# Tuning a helical minibinder against a MarR family regulator

The surface this binder covers is made of short stretches of helix and their adjoining loops, where several arginines and a glutamate lie alongside small and nonpolar side chains. It belongs to a MarR family DNA-binding transcriptional regulator from Trujillella endophytica.

Target sequence: MMNPVPRDSAVGQVDGFSADAMLPLTGVDGPDLQTAVYDIVTWATSATLLRRLMAAGDFPLREDAAAFRLFLQLVYRGAARPTEVAAAIETSRSNVARIGRRLEDAGLVARRPDPEDDRAVVLGLTEDGRVVGRRILDTGLRLFSPVLAGWSATDVATLQRLLLDLAGRLRTP

The binder has 82 residues and meets the target with two helices.

Starting sequence: SSGSSEANAALAASLKEEIEDVIKYIKEKQEKLKKLIEAFIAAGGDPGDDDMVDAIDRTAEAIKFLQEVLGELIQMYLAVTS

Modelled complex:
């Protein structure tokens, strides 16, 4: 995936088009970490992967990407207040309420008292929601596992260790 | 090599099938959206009719999502066949 090239590049001009406009700014001298991270994030957040997960995992709200994103937030992070969900998926609290109703209507999500403060309400997975969530997680592993085909067990274990360490560091200020 | 060419051809065929599937779903959602809008107008076009407005909005968002998927798949297809 190429990064956008600035339009006002100072390199030679042909019809207002930089001579270097077709070239990426990264990875020119071979593979680098920055490009690798960009590629992984692009893949992991692609609309195509999301659709494949919903289809192969038989998500009840087909083609409802907003509902699926909220659902995944609950799968990976557990029950949360609507304001916490809104912040996490970068949308408004009113939009979380609207999406949440669709998930409630599908039987996947319910409101319940916050165990830490019973005056607060959290969105959480129902028993059916947990079944669907497990199916989606298993589907994700099946879609990902061929990517590692041919890797030794040692390399897979090393990857897991390093990725977990990195993810932990990114969560800790 | 012929092995690499065969792998690319199989991937291209798989992507083409996925593209065709997504196009079919977009067309189905566009027809559904048209019918929802027609029903909304026939019912008086009340923007306070939450159920009808939500159905229209959900269908429009599904089309937008599928169009994003289509764009990504076309890029993958071009990359494999170039």
């Amino acid at each position: 995936m190429m990064n956008p090239v600035p339009r006002d590049s100072a390199v030679g001009q042909v019809d207002g088009f930089s001579a270097d406009a077709m070239l990426p700014l990264t990875g020119v001298d071979g593979p680098d970490l920055q490009t690798a991270v960009y590629d992984i994030v692009t893949w992991a957040t692609s609309a195509t992967l999301l659709r494949r997960l919903m289809a192969a995992g038989d998500f009840p709200l087909r083609e409802d990407a907003a509902a699926f994103r909220l659902f995944l937030q609950l799968v990976y992070r557990g029950a949360a207040r609507p304001t916490e969900v809104a912040a996490a998926i970068e949308t408004s609290r009113s939009n979380v309420a609207r999406i949440g109703r669709r998930l409630e209507d599908a039987g996947l999500v319910a409101r319940r008292p916050d165990p830490e403060d019973d005056r607060a309400v959290v969105l959480g997975l129902t028993e059916d929601g947990r079944v669907v969530g497990r199916r989606i997680l298993d589907t994700g592993l099946r879609l990902f596992s061929p990517v590692l085909a041919g890797w030794s067990a040692t390399d897979v274990a090393t990857l897991q260790r390093l990725l977990l360490d990195l993810a932990g560091r990114l969560r800790t200020p | 090599s012929s092995g690499s060419s065969e792998a690319n051809a199989a991937l291209a065929a798989s992507l083409k099938e996925e593209i065709e599937d997504v196009i079919k779903y977009i067309k189905e959602k566009q027809e559904k959206l048209k019918k929802l809008i027609e029903a909304f107008i026939a019912a008086g076009g009340d923007p306070g009719d939450d159920d009808m407005v939500d159905a229209i909005d959900r269908t429009a968002e599904a089309i937008k999502f599928l169009q994003e998927v289509l764009g990504e798949l076309i890029q993958m297809y071009l990359a494999v066949t170039s």

Nothing here has been assayed: all structures and effects on binding are a model's predictions. Each mutant is built on the best design so far, the incumbent, and compared with it.

## K29Y

Predicted affinity rises with K29Y, in the binder's first helix. The lysine forms a salt bridge with target E63, whereas tyrosine rests against E63 and hydrogen-bonds to the backbone of target R62. Binder L66 also gains contact with target R51. A ring seems to suit this loop better than a flexible charge, and the change stays.

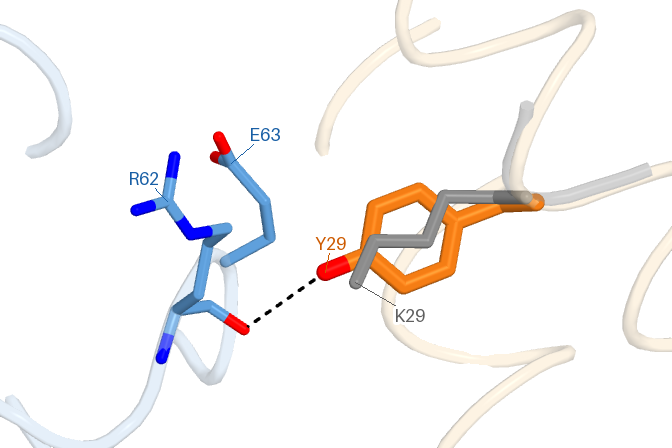
K29Y beside target R62 and E63, with the old side chain gray, the new one orange and target residues blue. These views use one predicted model apiece and draw its polar contacts as dashes; the text counts only contacts that most of the models share.

## D54F

With D54F, in the second helix, predicted affinity falls sharply. Aspartate pairs with target R98, a salt bridge that phenylalanine cannot make. The mutant has no reliable modelled placement, so the lost charge is only a likely cause.

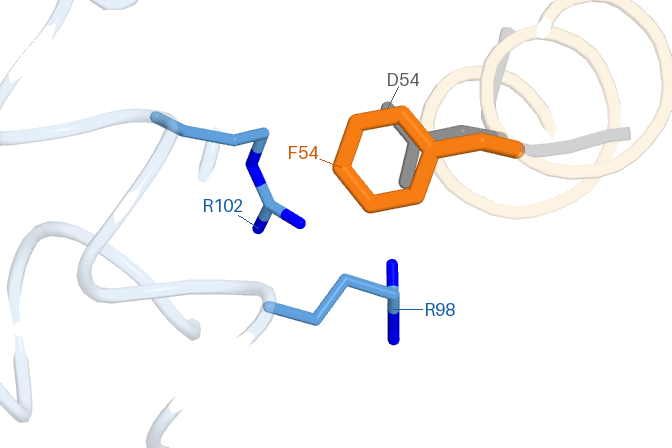
D54F overlaid on the incumbent's pose, with target R98 and R102.

## L36A

Trimming the first helix with L36A raises predicted affinity. Neither side chain keeps a steady hold on the target, so the contacts do not explain the gain. This mutant becomes the incumbent.

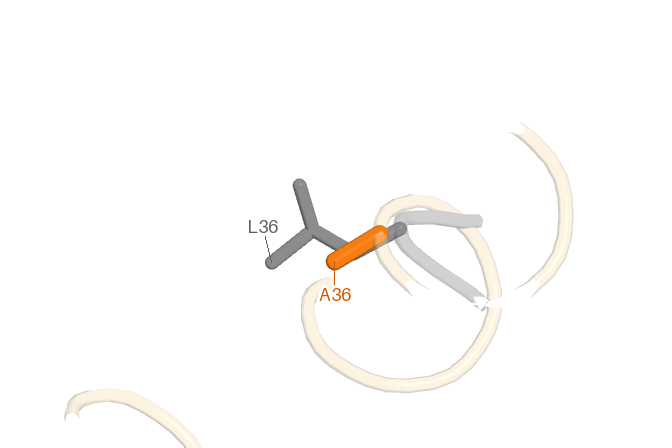
L36A, with no target residue near enough to draw.

## R58A, A62L and E72L

Together, R58A, A62L and E72L send predicted affinity far down. In the incumbent's second helix, R58 lies against the like-charged target R102, and A62 touches target E63. Binder E72 hydrogen-bonds to the backbone of target A47 and T48 and to the T48 side chain. Leucine cannot supply those bonds, but with three changes and no dependable pose, the blame stays unassigned.

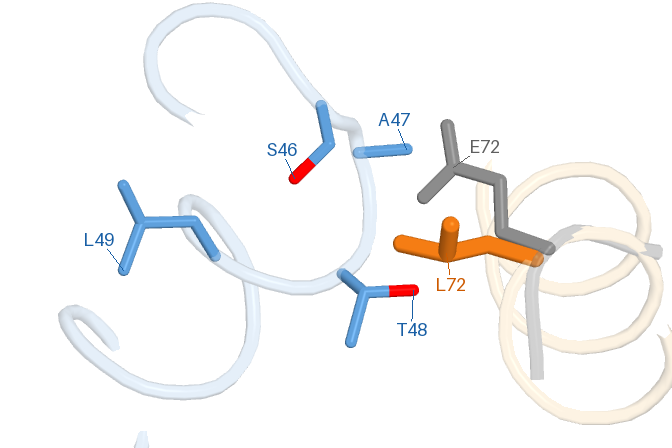
E72L overlaid on the incumbent's pose, with target S46, A47, T48 and L49.

## N8R, Y25S, D50E and R58S

Combining N8R, Y25S, D50E and R58S lifts predicted affinity. In the first helix, position 25 trades packing against target E63 for a hydrogen bond to target R51. In the second, S58 still touches target R102 but no longer brings a positive charge to it, plausibly easing repulsion.

Positions 8 and 50 make no lasting contact before or after, though binder D51 gains a salt bridge with target R101. All four changes carry forward, and none can be credited alone.

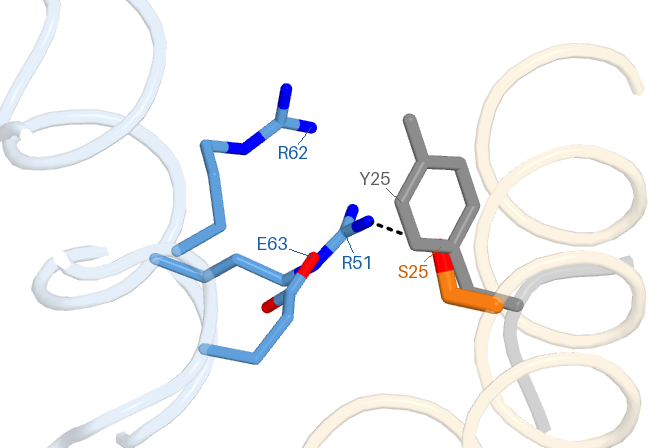
Y25S with target R51, R62 and E63.

## E68K

Predicted affinity drops steeply with E68K. This second-helix glutamate only grazes target A47, and the mutant cannot be placed with confidence, so direct contacts explain little. Perhaps the arginine-rich surface disfavors a charge reversal here.

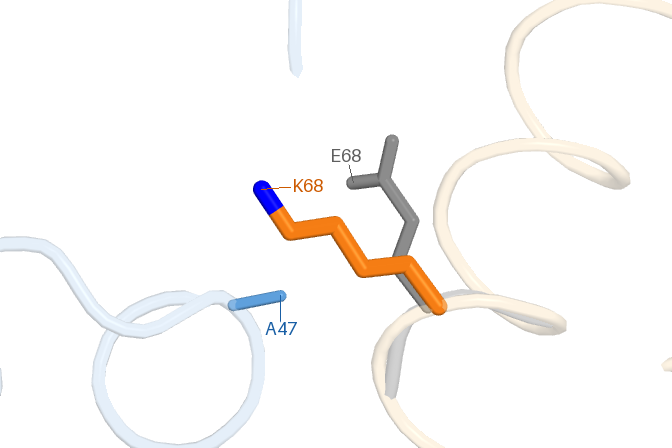
E68K overlaid on the incumbent's pose, with target A47.

## E18Q

E18Q, in the first helix, brings a large fall in predicted affinity. Glutamate forms a salt bridge with target R52, while glutamine, similar in size but neutral, finds no steady partner. Binder V22 also loses target R51, and binder D51 loses target R101. The charge itself appears to matter.

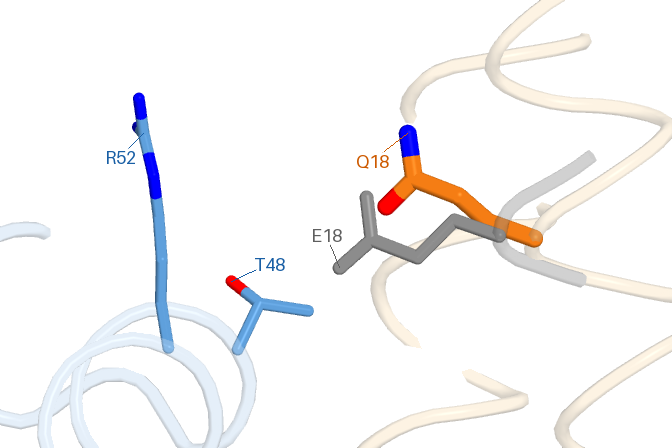
E18Q with target T48 and R52.

## V69L

V69L lowers predicted affinity greatly. Both side chains sit against target A47, T48 and R51 from the second helix, yet binder D21, V22 and S25 all lose their contacts with R51. Leucine's extra carbon may crowd that arginine away from the first helix.

Elsewhere, binder D54 gains packing with target R98, and binder E61 pairs with target R102 but also nears the like-charged target D64.

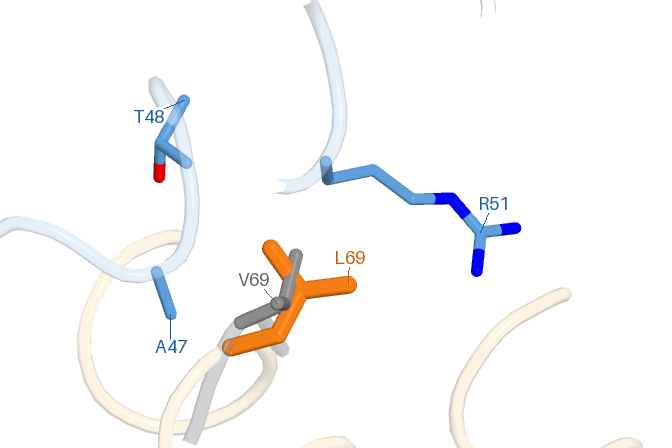
V69L with target A47, T48 and R51.

## D21E, L66H, V69L and L73Y

With D21E, L66H, V69L and L73Y, predicted affinity plunges. The incumbent holds target R51 through a salt bridge from D21 and packing from L66 and V69, while L73 touches target T48. No trustworthy pose emerges for the mutant. V69L is costly alone, so this says little about the other three.

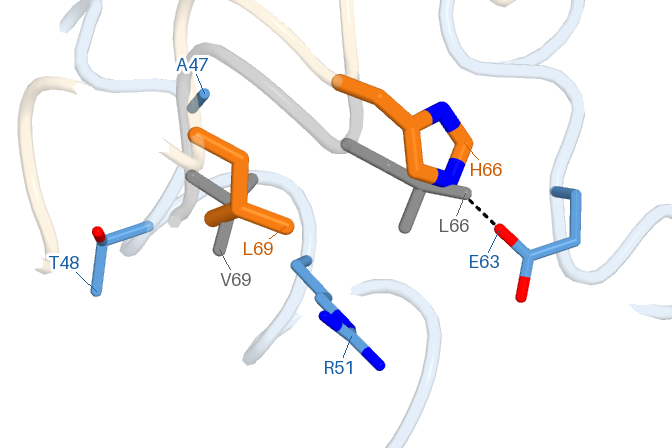
V69L and L66H with target A47, T48, R51 and E63.

## V22I, A62Q and V69A

A steep fall in predicted affinity follows V22I, A62Q and V69A. I22 keeps the contact with target R51, and Q62 adds hydrogen bonds to the backbone of target E63 and A65. A69 still touches target A47 and gains a backbone hydrogen bond to T48, but stops packing against T48 and R51. Binder F65 also loses target M54. The new bonds may not repay the lost packing, though no change is isolated.

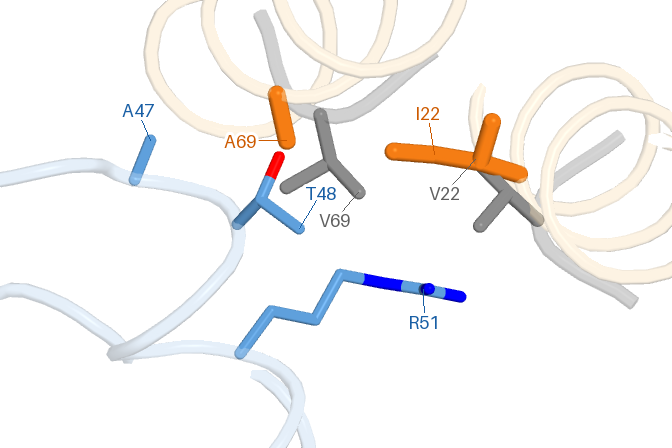
V69A and V22I with target A47, T48 and R51.

## E72F

Predicted affinity falls with E72F. The ring keeps contact with target A47 but gives up S46 and the hydrogen bonds to A47 and T48. These residues begin a target helix, where exposed backbone NH groups typically welcome a carboxylate, which probably explains the preference for glutamate.

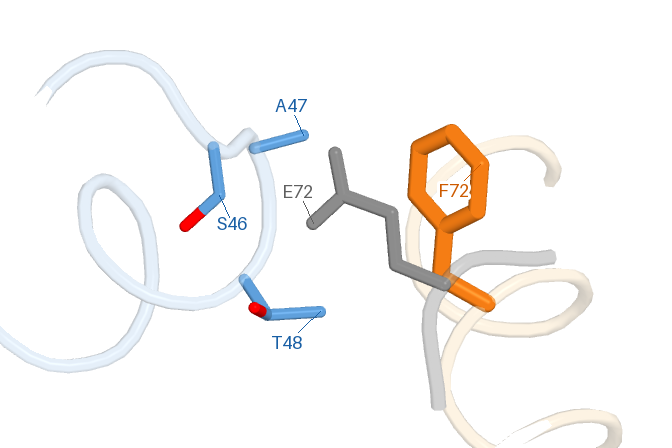
E72F with target S46, A47 and T48.

## E18T, S58P, E61Q and L66A

The mutant carrying E18T, S58P, E61Q and L66A loses much predicted affinity. Its pose is uncertain, leaving several suspects. Threonine lacks the charge that pairs with target R52, and proline may distort the helix facing target R102. Alanine has less reach than L66 toward target R51 and E63. Binder E61 only brushes target A66 beforehand.

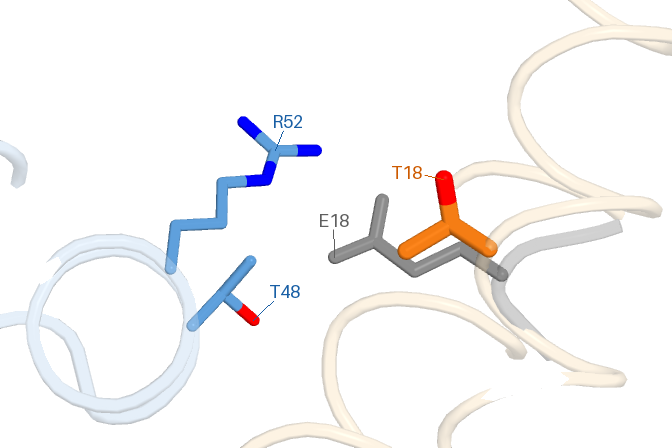
E18T overlaid on the incumbent's pose, with target T48 and R52.

## L15Q, F65Y and E72D

L15Q, F65Y and E72D cut predicted affinity severely. Binder L15 hardly reaches target R52, but F65 nestles among target A47, L50, R51, M54, E63 and A65. A hydroxyl may fit poorly there, and aspartate may be too short for the hydrogen bonds of E72. Without a credible pose, both ideas remain guesses.

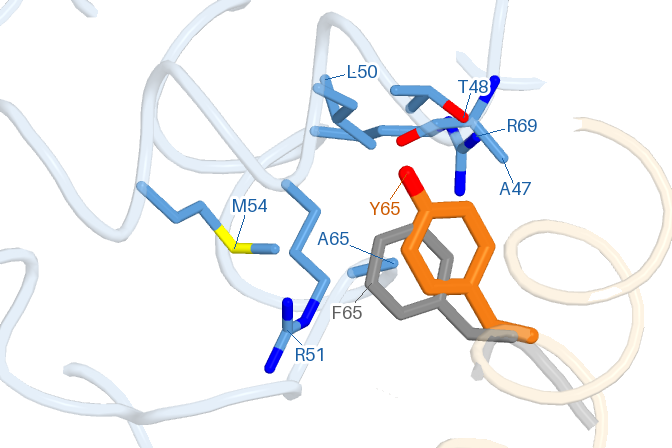
F65Y overlaid on the incumbent's pose, with target residues including A47, L50, R51, M54 and A65.

## F65Q

On its own, F65Q makes predicted affinity fall heavily. A flexible polar side chain replaces the ring in that largely nonpolar pocket, and the model no longer settles on a placement. The phenylalanine probably serves as an anchor.

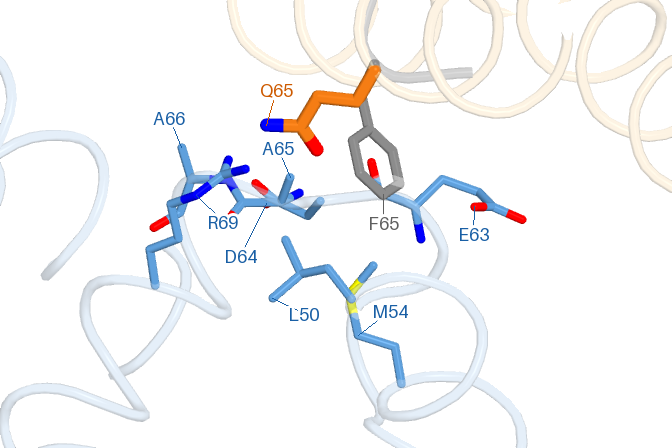
F65Q overlaid on the incumbent's pose, with target residues including L50, M54, E63 and A65.

## Y29F, M52K and K64Q

With Y29F, M52K and K64Q, predicted affinity rises. F29 gives up the hydrogen bond to the backbone of target R62 and lies against both R62 and E63, suggesting that the hydroxyl is dispensable. Second-helix positions 52 and 64 have no stable target contact in either form, though they may contribute indirectly.

Binder D54 and E68 gain packing with target R98 and A47 respectively, while F65 loses target E63. All three changes are kept.

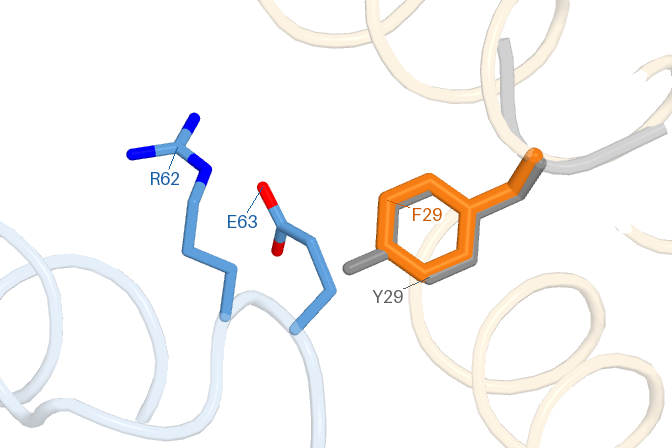
Y29F with target R62 and E63.

## The resulting design

That mutant is the best overall, with predicted affinity far above the start and a confidently modelled interface. It carries N8R, Y25S, K29F, L36A, D50E, M52K, R58S and K64Q.

Final sequence: SSGSSEARAALAASLKEEIEDVIKSIKEFQEKLKKAIEAFIAAGGDPGDEDKVDAIDSTAEAIQFLQEVLGELIQMYLAVTS

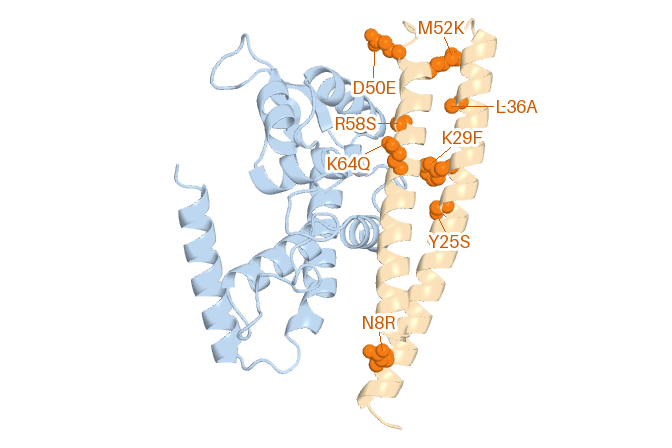
The final complex, with the target pale blue, the binder pale orange and side chains that differ from the start as orange spheres.

## What this target wants

The predictions favor a closely fitted nonpolar center: phenylalanine at binder position 65 against target L50 and M54, and valine at 69 against target A47, T48 and R51. An aromatic ring at binder 29 suits the target's R62 and E63 loop.

Around that center, they favor acids. Binder E18 pairs with target R52, D21 with R51, D54 with R98 and R102, and, in the final model, E50 with R101 and E61 with R98. Binder E72 caps the target helix at A47 and T48. Serines fit at binder 25 and 58, although they arrive only as part of a group.

The predictions argue against removing or reversing the negative charge at binder 18, 54, 68 or 72, putting a polar side chain at 65, or enlarging 69 even to leucine.